# A nanobody at the surface of a PilZ domain protein

A phenylalanine on a β-strand, flanked by polar and charged residues, marks this site on a PilZ domain-containing protein from Carnobacteriaceae. The binder is a 125-residue nanobody. All structures and outcomes here are computed predictions, not measurements.

Target: MLNRRRLFRVRIKGFEQATMINYANKKSTYNIILINISGNGLSFMSRKKFPISKYNKYTFRFELEGEKFELEGYIVRNSFKEEDRYIKYGVKLITLSTKKESELIRRINKYQSRHYRNNILEDQKY

Starting nanobody: EVQLLESGGGEVQPGGSLRLSCAASGFTFSDAILSWYRQAPGKQREWVSTILPSGRANYAESVKGRFTISRDNAKNTLYLQMSSLRAEDTAVYYCAKWILPEGPVTSPGSPNLYWGQGTLVTVKP

Predicted starting complex, target first:
């Protein structure tokens, strides 16, 4: 069975800043811009080049709907957005306990509810 | 030094329009991600809109269709055109510039935005 809850991605409308840390490389720390997040992945933007490698693990530190997260992952893809002069990265999150994953999905759903209309289209008439 | 100076706020009747401006200096404006935020009395500051260097923009649901963010790279100026204003739009509006890493940051908790001082918009009841 597909775990559709883990695949749902919410787009971060406010371009929330997060911290990406490489503990294995002198705790190198980078500010990044989150684009979207799901129970098993995230995407971010940065001006810096980072390699695609499952051996380059990073810790992603951010807050979502009042809850702080510190999640490990690795970069699986990139694309250069020439018009925006940034590189978009895709990250696979790893090593989530069932509790932590459920908490993340809960906060993703809360973000969706607070920042996207589930209502009738009449709000768009104003 | 990054400087952001908002202007164009004032009092307006419901249904009215205002254009806010943010004069910017101290960074390469054409490369920046820029946003508007607002803070109503007694409320937390909330995101309004963001514009990318390409001109691609995104909006909070509460303002979509009524507000338009734009940038003039030749004048280093960010704009927010507000239309169909409502009482709930009353707030101090802030221009913000995103801080993106140019190199490693060794101190967790570094500021992620530079803020202007704000300009007050009051929509009369």
């Amino acid at each position: 069975m597909l775990n559709r809850r883990r695949l749902f991605r919410v787009r971060i409308k406010g371009f929330e800043q997060a911290t990406m840390i490489n503990y294995a490389n002198k705790k190198s720390t980078y500010n990044i811009i989150l684009i979207n997040i799901s129970g098993n992945g995230l995407s971010f933007m940065s001006r810096k080049k980072f390699p695609i490698s499952k051996y380059n693990k990073y810790t992603f530190r951010f807050e979502l709907e009042g809850e702080k997260f510190e999640l490990e992952g690795y970069i699986v893809r990139n694309s250069f957005k020439e018009e925006d002069r940034y590189i978009k990265y895709g990250v696979k999150l790893i090593t989530l306990s069932t509790k932590k994953e459920s908490e993340l999905i809960r906060r993703i759903n809360k973000y969706q509810s607070r920042h996207y209309r589930n209502n009738i289209l009449e709000d768009q008439k104003y | 030094e990054v400087q952001l100076l908002e202007s164009g706020g004032g009092e307006v009747q419901p249904g009215g329009s205002l254009r806010l401006s943010c004069a910017a200096s101290g960074f390469t404006f054409s490369d920046a991600i820029l946003s508007w935020y607002r803070q109503a009395p007694g409320k937390q500051r909330e995101w309004v809109s963001t514009i990318l260097p390409s001109g691609r923009a995104n909006y909070a649901e509460s303002v979509k269709g009524r507000f338009t963010i734009s940038r003039d790279n030749a004048k280093n100026t960010l704009y927010l055109q507000m239309s169909s204003l409502r009482a709930e739009d009353t707030a101090v509006y802030y221009c913000a510039k995103w801080i993106l890493p140019e190199g490693p940051v060794t101190s967790p908790g570094s500021p992620n935005l530079y803020w202007g001082q704000g300009t007050l918009v009051t929509v009369k009841p």

Numbering is sequential along each chain, not by antibody convention. Mutations are always the binder's, and each step is made on, and compared with, the best design so far.

## The binder loops along the target strands

Does N58Y/P101H/P104E improve binding to the target?

Prediction: Yes, and all three mutations carry forward. In CDR2, Y58 rests against target F15, which asparagine only grazes, plausibly a better match of ring to ring. In CDR3, H101 gives up proline's contact with target N31, while E104 keeps target Y30 and adds a hydrogen bond to S28. The nanobody shifts, bringing its framework Y37 and W47 onto target F15.

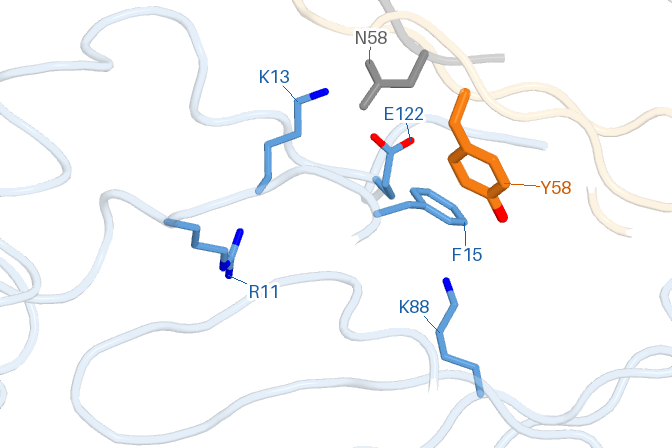
N58Y near target K13 and F15, with the old side chain gray, the new one orange and target residues blue. The close-ups each come from a single predicted structure, whose polar contacts are dashed; the text goes by what most predictions agree on, which may be fewer bonds.

Is binding preserved, improved, or reduced following A57W/L113G?

Prediction: Greatly reduced. Neither residue at CDR2 position 57 steadily touches the target, but glycine removes the CDR3 leucine's contact with target Q17. It may also loosen the loop, and the nanobody settles differently.

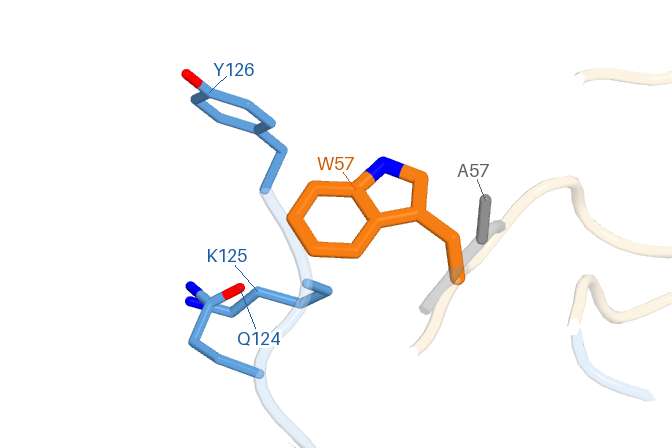
A57W, with target Q124, K125 and Y126.

Does Y58S/E102P/E104P/N112P improve binding, or is it a liability?

Prediction: It's a serious liability. S58 trades target F15 for a hydrogen bond to the K13 backbone. P102 leaves target R47, and P104 leaves target S28 and Y30. Proline cannot donate hydrogen bonds, and P112 loses asparagine's bonds to target Q17, N31 and I32.

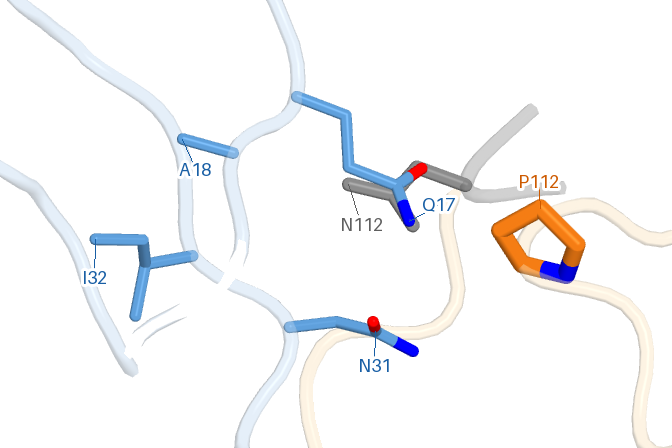
N112P beside target Q17, N31 and I32.

Does the T50S/W98F/L100V/V105Y variant retain, exceed, or fall short of the binding of the best design so far?

Prediction: It falls far short. Three side chains shrink: S50 loses target F15, F98 loses target E16 and Q17, and V100 only skims target I33 and Y86, suggesting an underfilled interface. Y105 also lacks valine's backbone pairing with target T29.

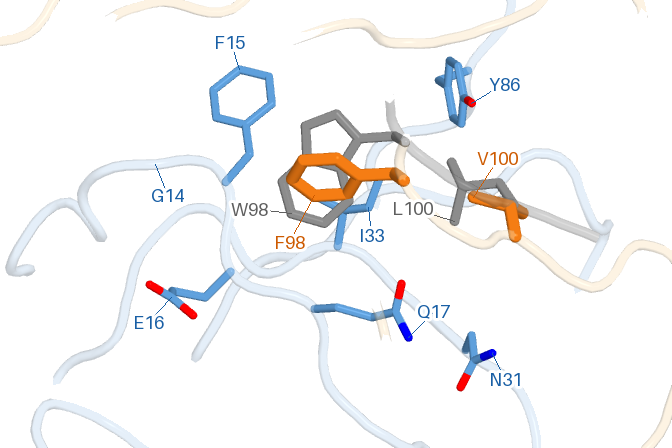
W98F and L100V among target F15, Q17, I33 and Y86.

## CDR1 and CDR2 around target D84 and R85

Does D31F/L52R improve binding?

Prediction: No, it makes binding worse. In CDR1, F31 still touches target R85 but cannot form aspartate's salt bridge. R52 gains a salt bridge to target D84, yet loses leucine's contact with target M45 and approaches R11, whose positive charge may repel it.

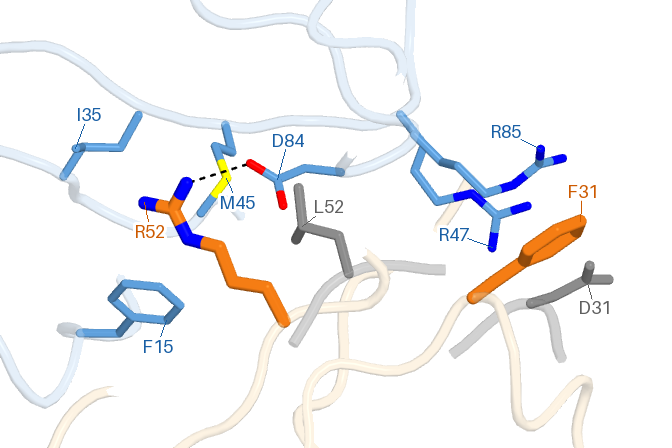
L52R and D31F with target M45, D84 and R85.

Is binding preserved, improved, or reduced following T50Y/S54N/R56Y/A57V?

Prediction: Sharply reduced, with no reliable model of the complex. Beforehand, binder S54 hydrogen-bonds to target D84, and binder R56 pairs with its charge. Disturbing these links, or crowding target F15 with Y50, could be responsible.

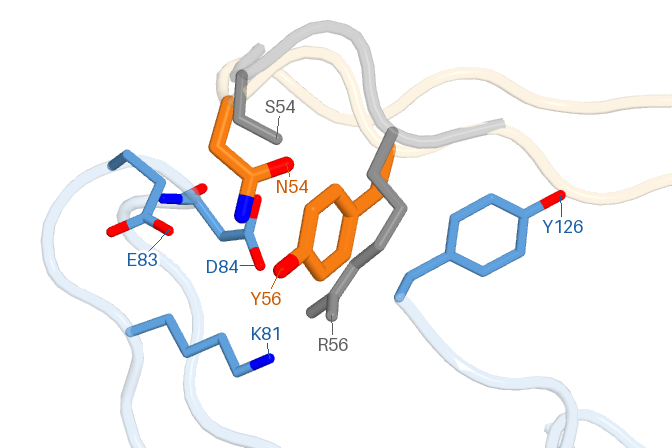
R56Y and S54N near target E83 and D84, overlaid on the earlier design's pose.

## CDR3 and its neighbours, from target Q17 to Y86

Does E104P/N112F improve binding, or is it a liability?

Prediction: It improves binding, and both mutations are kept. F112 gives up asparagine's hydrogen bonds but spreads across target Q17, A18, T19 and N31. A broad ring may suit this patch because even polar side chains offer carbon surfaces. P104 keeps target Y30 while losing the bond to S28. This step does not separate the two contributions.

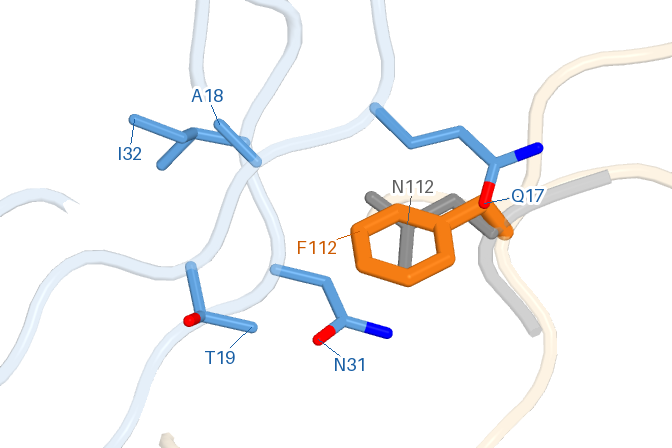
N112F with target Q17, A18, T19 and N31.

Does Y58N/L100I/S110A match, exceed, or fall short of the best design so far?

Prediction: It falls short. N58 leaves target F15 for the K13 backbone, and the nanobody moves. Where L100 reaches target I32, I33, R47 and Y86, I100 keeps only I33. A110 loses a backbone hydrogen bond to target N31.

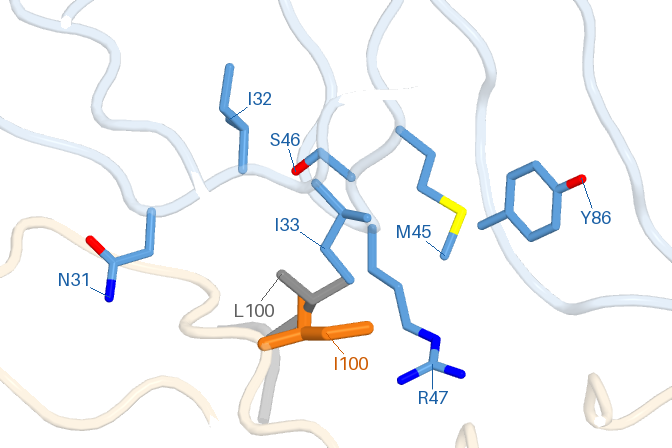
L100I among target I32, I33, R47 and Y86.

Does Y58N/L100K improve binding?

Prediction: No, it makes binding much worse, and the nanobody cannot be placed with confidence. N58 removes the ring beside target F15, while K100 would bring positive charge into a largely nonpolar spot beside target R47, a likely mismatch.

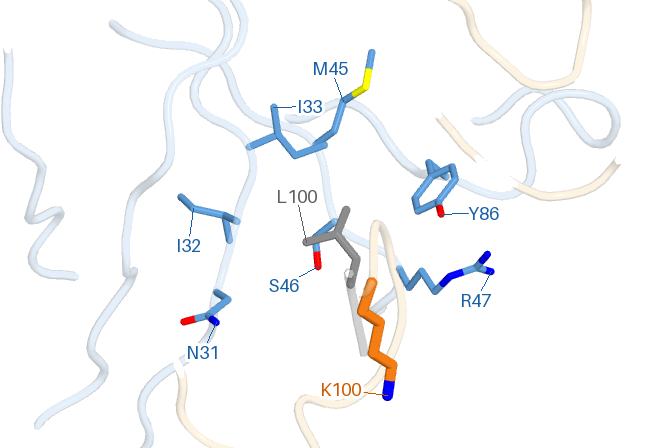
L100K near target I33, R47 and Y86, overlaid on the earlier design's pose.

Is binding preserved, improved, or reduced following Y58F/W98F/E102A?

Prediction: Greatly reduced. F58 still meets target F15, but F98 loses target E16 and Q17, and A102 scarcely reaches target R47. The nanobody shifts, and its Y37 and W47 let go of target F15. Keeping rings at 58 and 98 is apparently not enough in this combination.

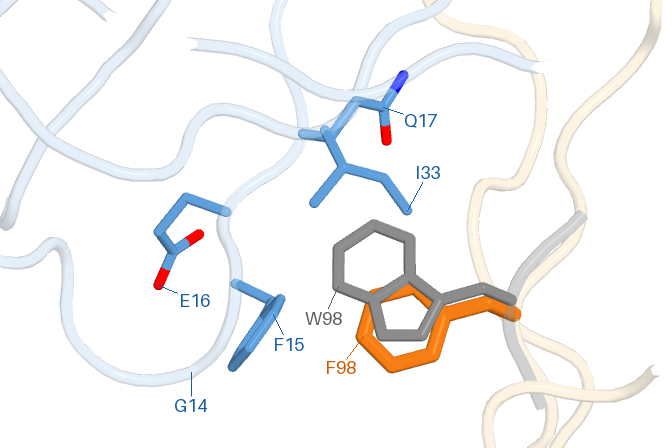
W98F beside target F15, E16, Q17 and I33.

Does T50F/E102W/S110Y/F112H help binding, or is it a liability?

Prediction: It's a major liability, leaving no dependable bound arrangement. Large rings replace binder residues that touch target F15, R47 and N31, and may not fit. H112 also offers target Q17 and A18 a smaller, more polar ring.

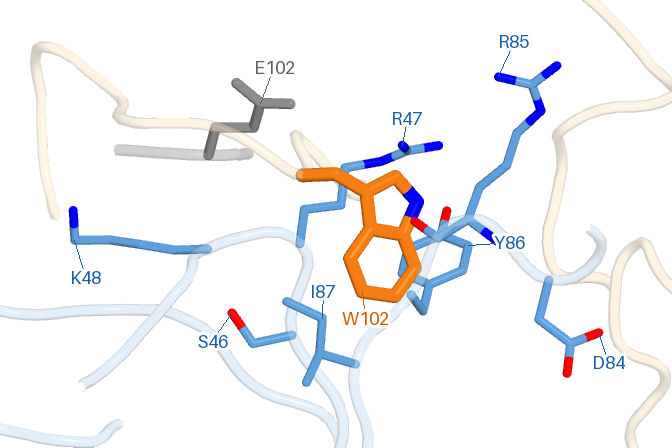
E102W near target R47, K48 and Y86, overlaid on the earlier design's pose.

Does Y59F/E102P/P111Y/L113E retain, exceed, or fall short of the binding of the best design so far?

Prediction: It falls far short, and the complex becomes uncertain. Binder position 59 has no stable contact to lose. Adding one proline and removing another could reshape CDR3, while E113 puts a charge where leucine lies against target Q17.

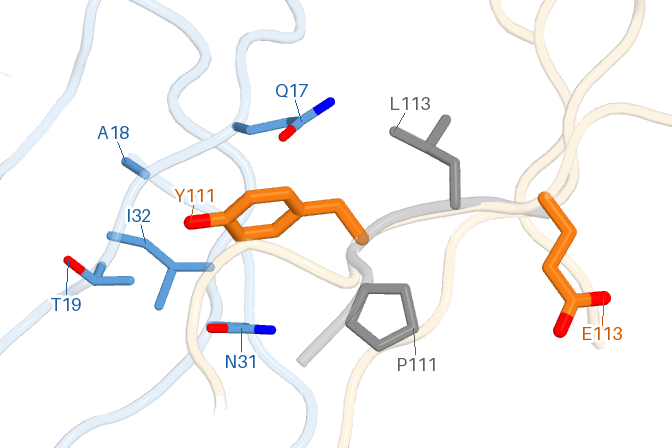
P111Y and L113E near target Q17 and N31, overlaid on the earlier design's pose.

Does Y58N/L100I/G103K/V105I improve binding?

Prediction: No, it makes binding far worse. I105 preserves valine's contacts with target T29 and N31, and K103 finds no lasting partner. As with Y58N/L100I/S110A, the nanobody moves, N58 loses target F15, and I100 holds only target I33.

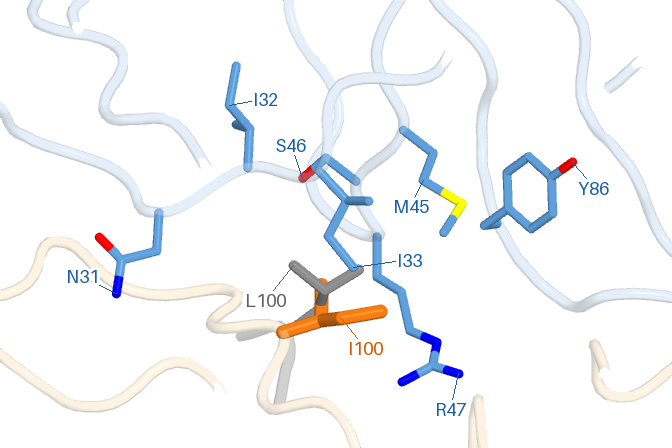
L100I with target I32, I33, R47 and Y86.

Is binding preserved, improved, or reduced following W98F/E102P/F112P?

Prediction: Reduced. In the shifted complex, F98 keeps tryptophan's partners, so the prolines look the likelier cause. P112 abandons the patch around target Q17 and A18, and P102 slips off target R47.

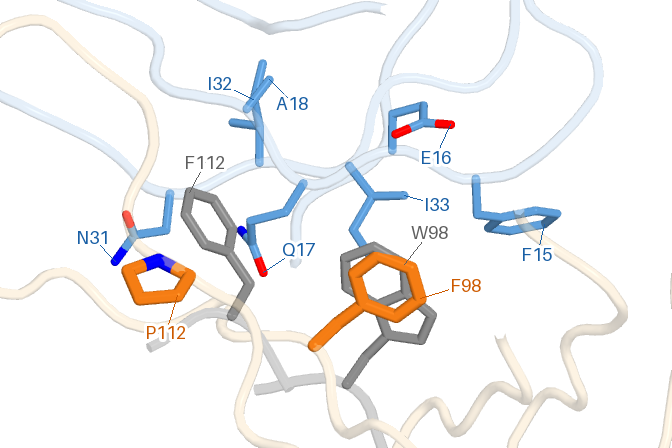
W98F and F112P among target F15, Q17, A18 and N31.

Does D31W/S110L improve binding, or is it a liability?

Prediction: It's a liability. W31 stays against target R85 without the salt bridge, and L110 loses the backbone hydrogen bond to target N31. Extra nonpolar bulk seems not to repay these polar links.

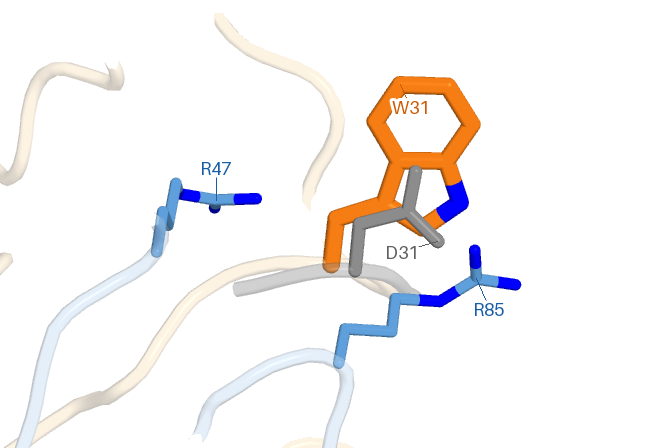
D31W beside target R47 and R85.

Does L52R/P104W/V105S match, exceed, or fall short of the best design so far?

Prediction: It falls far short, with no trustworthy placement on the target. The mutations replace binder residues lying against target M45, Y30 and T29, respectively. Lost nonpolar fit is one possibility, but there are no modelled contacts to confirm it.

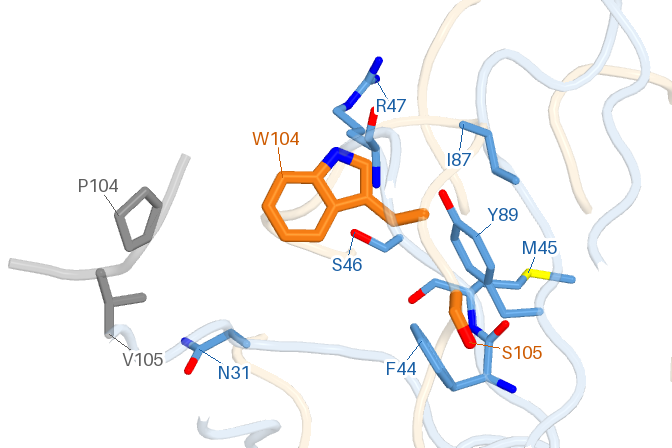
P104W and V105S with target N31, M45 and R47, overlaid on the earlier design's pose.

Does I33L/Y59F/L100I/E102R improve binding?

Prediction: Yes, and all four mutations carry forward. In CDR1, binder L33 reaches target F15 and I33 as well as Y86. I100 keeps leucine's partners and adds target S46, so its sparse contacts alongside Y58N may reflect those shifted complexes. R102 hydrogen-bonds to the backbone of target R47 despite their like charges, and F59 has no steady partner. Fuller nonpolar packing may explain the gain, though no mutation is tested alone.

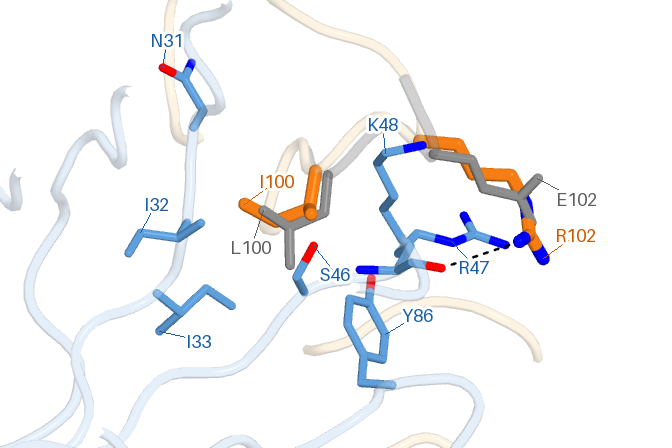
L100I and E102R among target I33, S46, R47 and Y86.

Is binding preserved, improved, or reduced following L33I/Y58A/F112N?

Prediction: Greatly reduced, and no convincing complex emerges. The binder loses one ring from target F15 and M45 and another from target Q17, A18 and N31, while its position 33 reverts to isoleucine. Weakening these neighbouring patches together is a plausible cause.

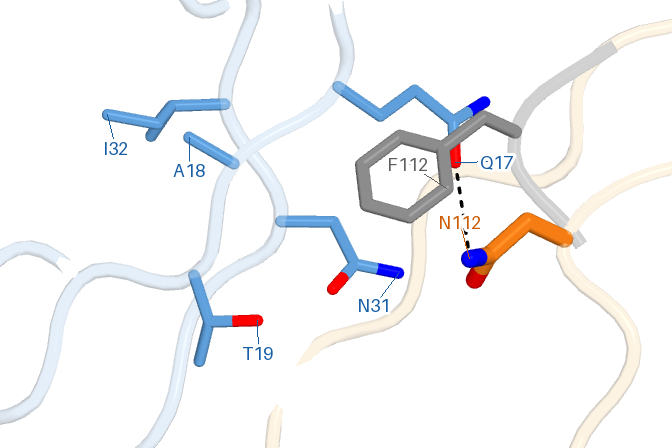
F112N near target Q17, A18 and N31, overlaid on the earlier design's pose.

## The whole interface

The best design overall comes from the I33L/Y59F/L100I/E102R step. It differs from the start by I33L/N58Y/Y59F/L100I/P101H/E102R/N112F and is predicted to bind far better, with a confidently modelled interface.

Final nanobody: EVQLLESGGGEVQPGGSLRLSCAASGFTFSDALLSWYRQAPGKQREWVSTILPSGRAYFAESVKGRFTISRDNAKNTLYLQMSSLRAEDTAVYYCAKWIIHRGPVTSPGSPFLYWGQGTLVTVKP

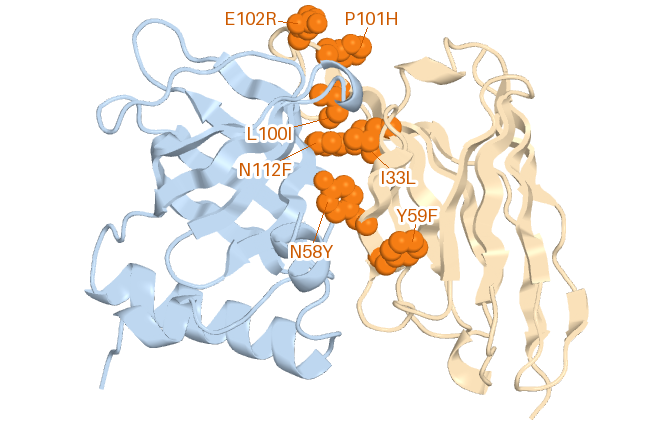
The final complex, with the target pale blue, the binder pale orange and side chains that differ from the start as orange spheres.

What does this target want from a binder?

The predictions favor nonpolar cover over target F15, I33 and Y86, supplied by binder Y58 and W98, leucine at 33, and isoleucine or leucine at 100, with compact T50 alongside. They also favor phenylalanine at binder 112, lying across target Q17, A18 and N31.

Around this core, they favor keeping the polar links: binder D31 with target R85, binder S54 and R56 with target D84, and backbone hydrogen bonds from binder V105 and S110 to target T29 and N31.

Because the mutations come in groups, the cautions are inferences. In the binder, the predictions argue against losing the ring at 58, shrinking W98, placing aromatics at 31 or 50, putting positive charge at 52 or 100, replacing L113, and introducing proline at 102 or 112.